Designing a minibinder against a bacterial Rrf2 family transcriptional regulator

Target sequence: MKVSTKGRYGLRIMVELAVHHGSGPVQVTTIAQNQQLPGKYIHVLVGGLKAAGLVTAVRGPNGGIELAREPRSITPLDVVEALEGRISAADCTLDPALCGRAADCVTRDVWCELAAAMETALRRHTLADLAERIKAGGGAAYVI

Starting binder: DYYKDIIDFLLNYLMEAWEEHPNLTFADANDLLDQIERMQQQFERGRYSDAEIEREVDDFIRRVRAIAQ

All structures and outcomes here come from computational prediction, not measurement, and real binding may differ.

What happens with A29K, in the binder's second helix?

Prediction: A large loss. The small A29 rests against target P38, and with lysine there the binder has no reliable placement on the target. A long, charged side chain probably does not suit so close a fit against the nonpolar proline ring.

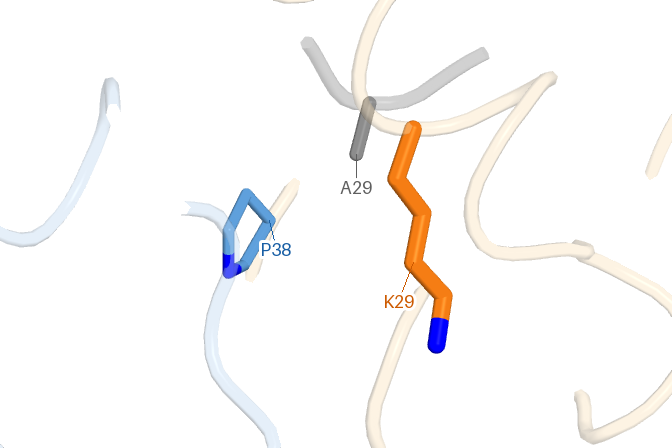
A29K beside target P38, with the old side chain in gray, the new one in orange and the target in blue. Only one of the repeated predictions is pictured each time, with dashes for its possible hydrogen bonds; the text follows the consensus of the predictions, so the two can differ.

How does E19I, in the binder's first helix, fare?

Prediction: It comes out far behind. E19 forms a salt bridge with target R8, and it both hydrogen bonds to and lies against target Y9. Isoleucine can supply neither the charge nor the hydrogen bond, which may be why the model cannot settle on a bound arrangement.

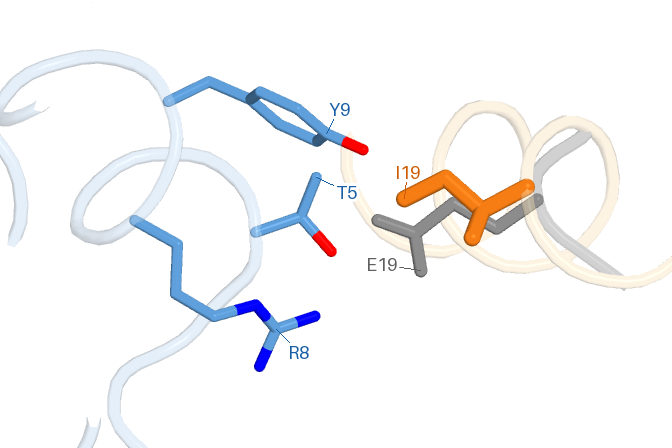
E19I with target T5, R8 and Y9.

What does F26L do in the binder's second helix?

Prediction: Essentially no change. F26 lies across the target loop of Q36, L37 and P38. Leucine keeps L37 and P38 but loses Q36, while binder N30 picks up a hydrogen bond to the backbone of target G39. An aromatic ring seems unnecessary here. The starting binder remains the best design so far.

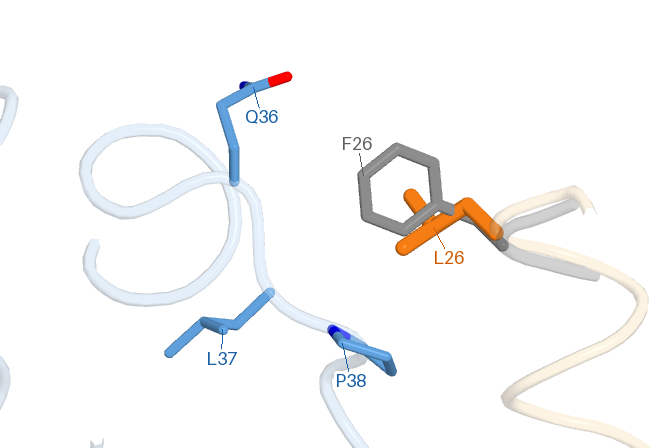
F26L with target Q36, L37 and P38.

What if the binder's charge is reversed with E19R?

Prediction: The result is a large loss, with no dependable model of the complex. Arginine puts a positive charge where glutamate paired with target R8, so an attraction probably becomes a repulsion.

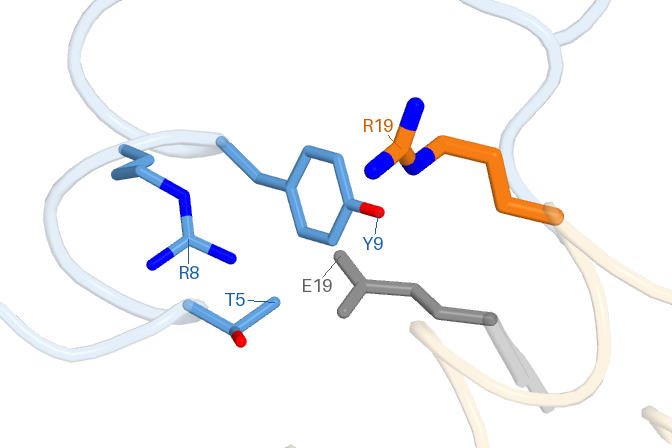
E19R with target T5, R8 and Y9.

How does the binder respond to N30M, in its second helix?

Prediction: This variant falls far behind. N30 sits against target P38 and K40 and hydrogen bonds to the K40 backbone. With methionine, the binder's placement becomes uncertain. Exposed backbone generally favors a polar partner, and a greasy thioether is a poor substitute for an amide.

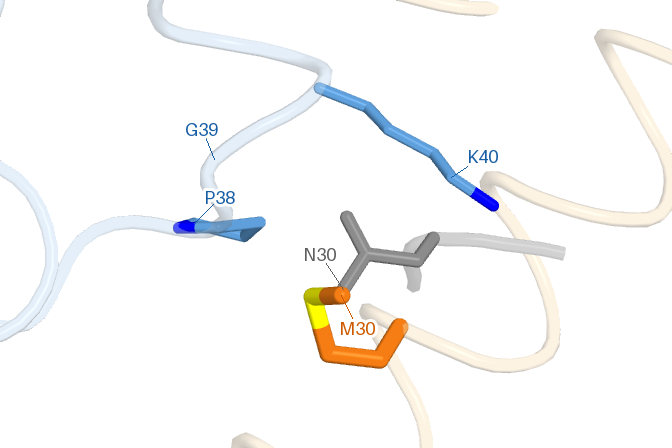
N30M with target P38, G39 and K40.

What comes of E19W in the binder?

Prediction: A large loss, again without a trustworthy bound structure. Tryptophan could in principle stack with target Y9, but it is bulky and has no negative charge for target R8. Extra surface apparently cannot replace the glutamate's interactions.

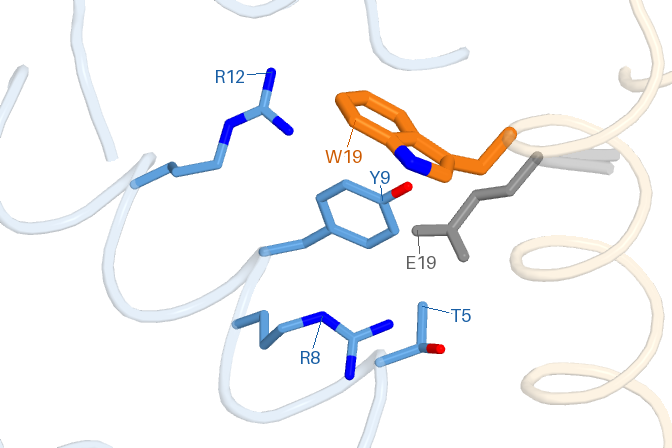
E19W with target T5, R8, Y9 and R12.

Where does F26M leave the binder?

Prediction: It comes out ahead. Like phenylalanine, methionine covers target Q36, L37 and P38, and binder N30 gains a hydrogen bond to the backbone of target G39. That bond also appeared with leucine, which brought no gain, so it cannot be the whole explanation. Flexible methionine may fit the loop better than a rigid ring while reaching farther than leucine. F26M is carried forward in the best design so far.

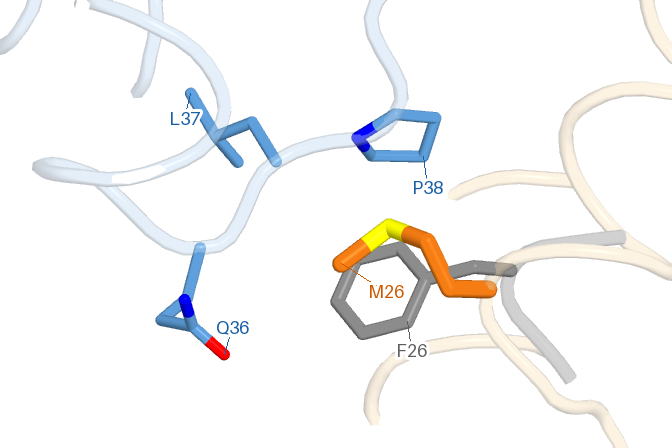
F26M with target Q36, L37 and P38.

How does E19I fare now that the binder carries M26?

Prediction: The predicted loss is large here too. This time the complex can be read: I19 still touches target Y9, but the hydrogen bond to it and the salt bridge to target R8 are gone. Binder N12 also loses its hydrogen bonding to target T5, suggesting that the disturbance spreads along the first helix.

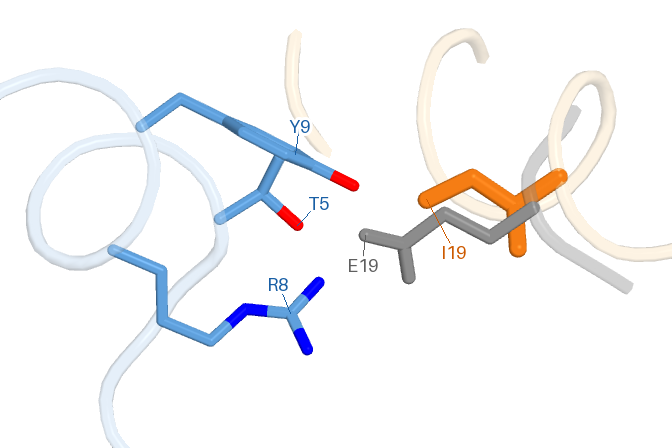
E19I in the M26 binder, with target T5, R8 and Y9.

What is the effect of E19M on the binder?

Prediction: It finishes far behind the best design so far. Methionine lies against target R8 and Y9 but makes none of glutamate's polar interactions. Binder N12 again lets go of target T5, and binder E16 loses a salt bridge with target K2. Simply touching the same residues appears to be insufficient.

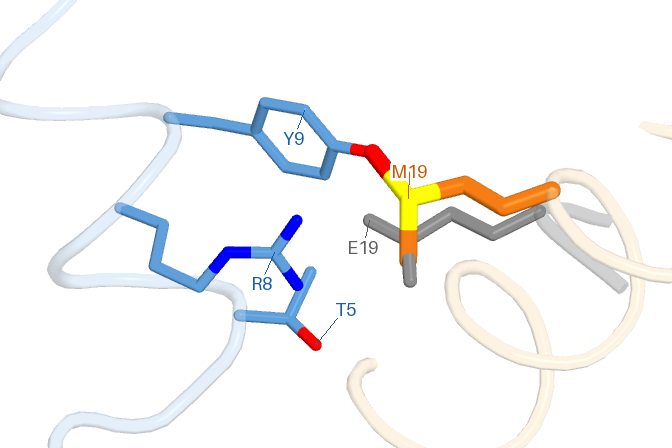
E19M with target T5, R8 and Y9.

What follows from N30I in the binder?

Prediction: A loss. N30 hydrogen bonds to the backbone of target G39 and K40 and rests on P38 and K40, whereas isoleucine only grazes P38. Binder A29 also slips off P38, and binder N12 loses its bond to the backbone of target T5. A new salt bridge from binder E37 to target K40 and the easing of a like-charge approach between binder K4 and target K6 do not make up the difference. As with methionine, the likely problem is a nonpolar group facing backbone.

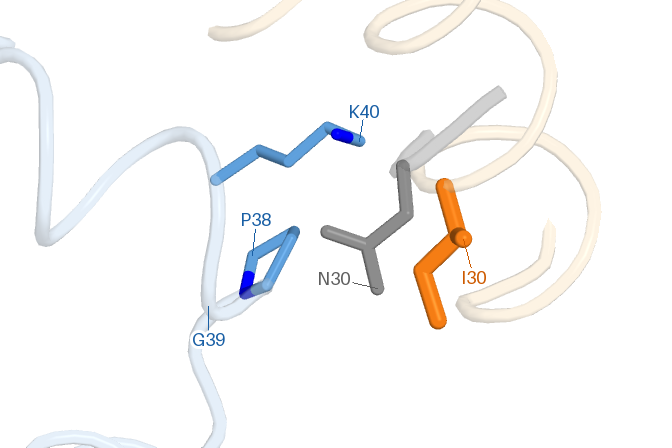
N30I with target P38, G39 and K40.

What happens when the binder's first helix takes N12A?

Prediction: The variant comes out about level. N12 hydrogen bonds to both the side chain and backbone of target T5, while alanine makes no lasting contact. The asparagine's bonds evidently add little overall, or alanine's preference for helices offsets their loss. This also suggests that losing them was not the main problem in the E19 variants. The change is not kept.

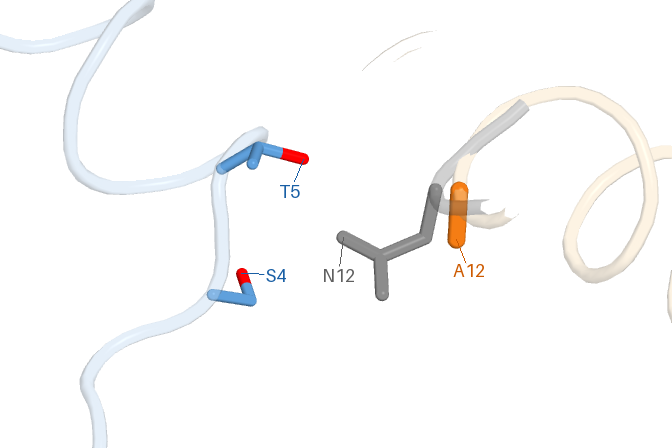
N12A with target S4 and T5.

How does D1S, at the binder's N-terminus, turn out?

Prediction: It brings a predicted gain. Neither aspartate nor serine at this loop position makes steady contact with the target, so the contacts do not explain the result. An effect on the start of the binder's first helix is possible but unproven. The best design so far now carries D1S/F26M.

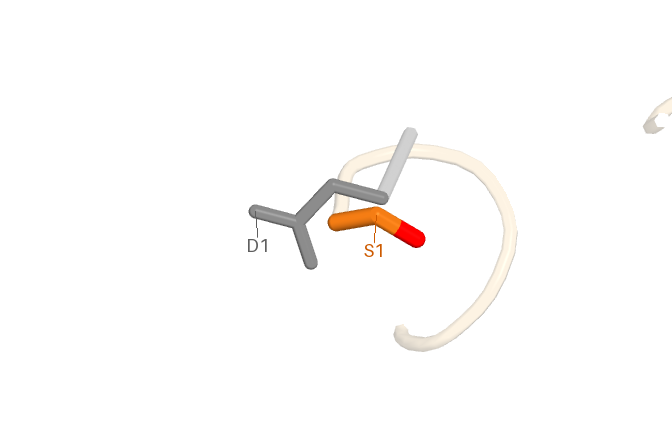
D1S, with no target residue near enough to be drawn.

What does the binder change E19Q produce?

Prediction: A large loss. Glutamine has nearly the shape of glutamate, still rests on target Y9, and hydrogen bonds to target T5, R8 and Y9, but it cannot form the salt bridge with R8. Elsewhere, binder D8 loses its salt bridge with target K6, binder K4 moves away from the same lysine, and binder N12 loses its bond to the backbone of target T5. Every replacement tried at position 19 removes the negative charge, and this close mimic is the strongest sign that the charge itself matters.

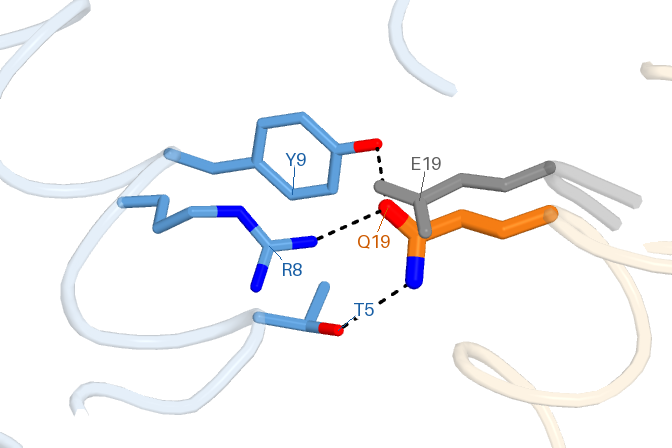
E19Q with target T5, R8 and Y9.

How does N30E compare in the binder?

Prediction: It roughly ties with the best design so far. Glutamate keeps the hydrogen bonds to the backbone of target G39 and K40 and the contact with P38, though it no longer packs against K40. Binder L11 loses touch with target V44, and binder A29 with target P38. Set beside methionine and isoleucine, this suggests that the position needs a hydrogen bond acceptor, whether neutral or charged. N30 stays.

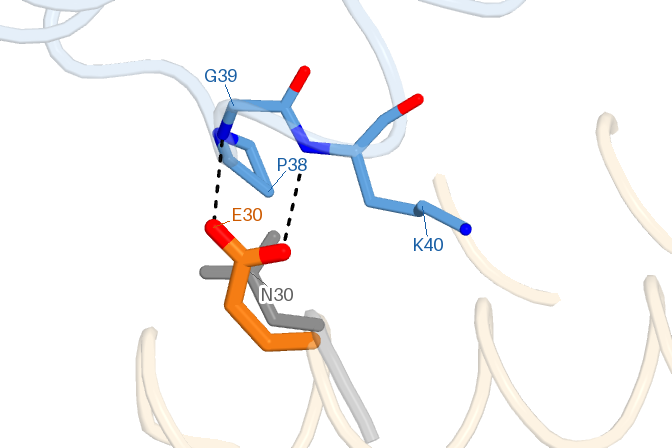
N30E with target P38, G39 and K40.

What is the result of D34Y, in the binder's second helix?

Prediction: The variant comes out behind. D34 lies against target K40 and forms a salt bridge with it. Tyrosine preserves the packing but not the charge pairing, which is the likely source of the loss.

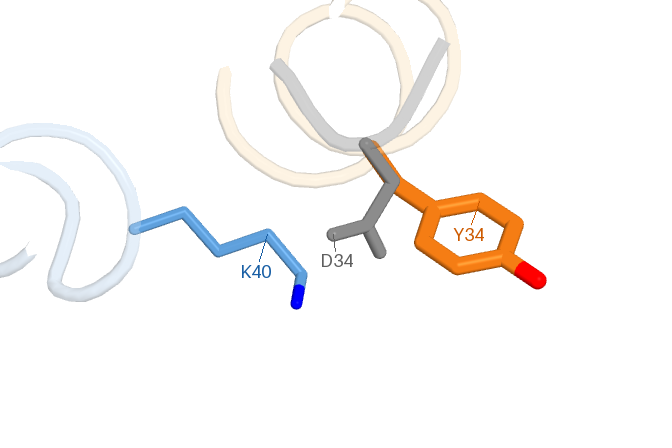
D34Y with target K40.

What does N12E do to the binder?

Prediction: A gain. Glutamate keeps the hydrogen bonding to the side chain and backbone of target T5 and adds packing against target S4 and T5, although binder L11 loses contact with target V44. Since alanine did as well as asparagine, the benefit probably comes from something glutamate adds: longer reach, or a charged acceptor suited to the start of a target helix, where backbone NH groups are often exposed. The change is kept.

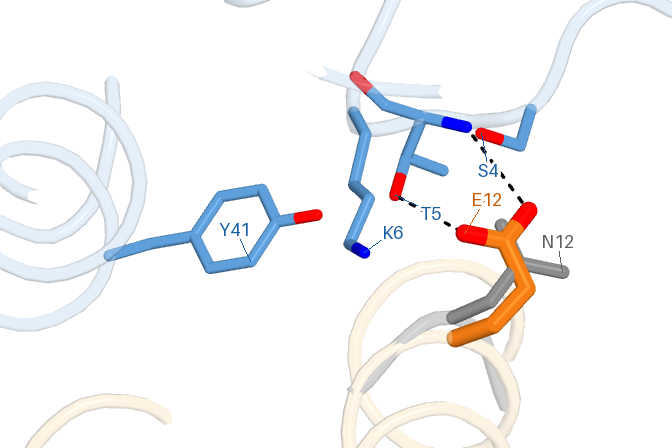
N12E with target S4, T5, K6 and Y41.

The best design overall carries D1S/N12E/F26M. It shows a large predicted gain over the starting binder, and its interface is modelled with confidence.

Final binder: SYYKDIIDFLLEYLMEAWEEHPNLTMADANDLLDQIERMQQQFERGRYSDAEIEREVDDFIRRVRAIAQ

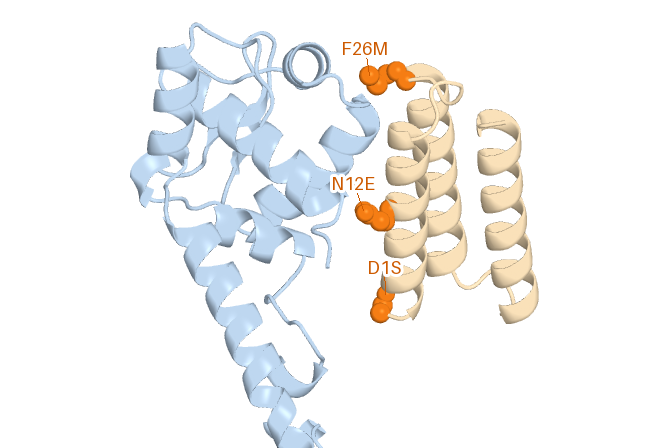
The final complex, with the target in pale blue, the binder in pale orange and the side chains changed by D1S/N12E/F26M as orange spheres.

For this target, the predictions favor a binder with acidic side chains around a nonpolar center. The most strongly supported requirement is glutamate at binder position 19, facing target R8 and Y9. Aspartate at 34 is preferred to tyrosine against target K40, and glutamate is the best residue tried at 12, against target S4 and T5. Binder D8 and E16 also pair with target K6 and K2, though neither was varied.

The center gathers around target P38. The predictions favor methionine at binder position 26, along the target loop from Q36 to P38, the small alanine at 29, and an acceptor such as asparagine or glutamate at 30 for the backbone of target G39 and K40. Binder L11, M15, W18 and L33 add nonpolar contacts across target L37, P38 and Y41, but their importance is untested. Away from the interface, serine is favored over aspartate at binder position 1 for reasons that remain unclear.

The changes to avoid in the binder, according to these predictions, are removing or reversing the charge at 19, giving up the salt bridge at 34, placing a nonpolar side chain at 30, and putting a long, charged residue such as lysine at 29.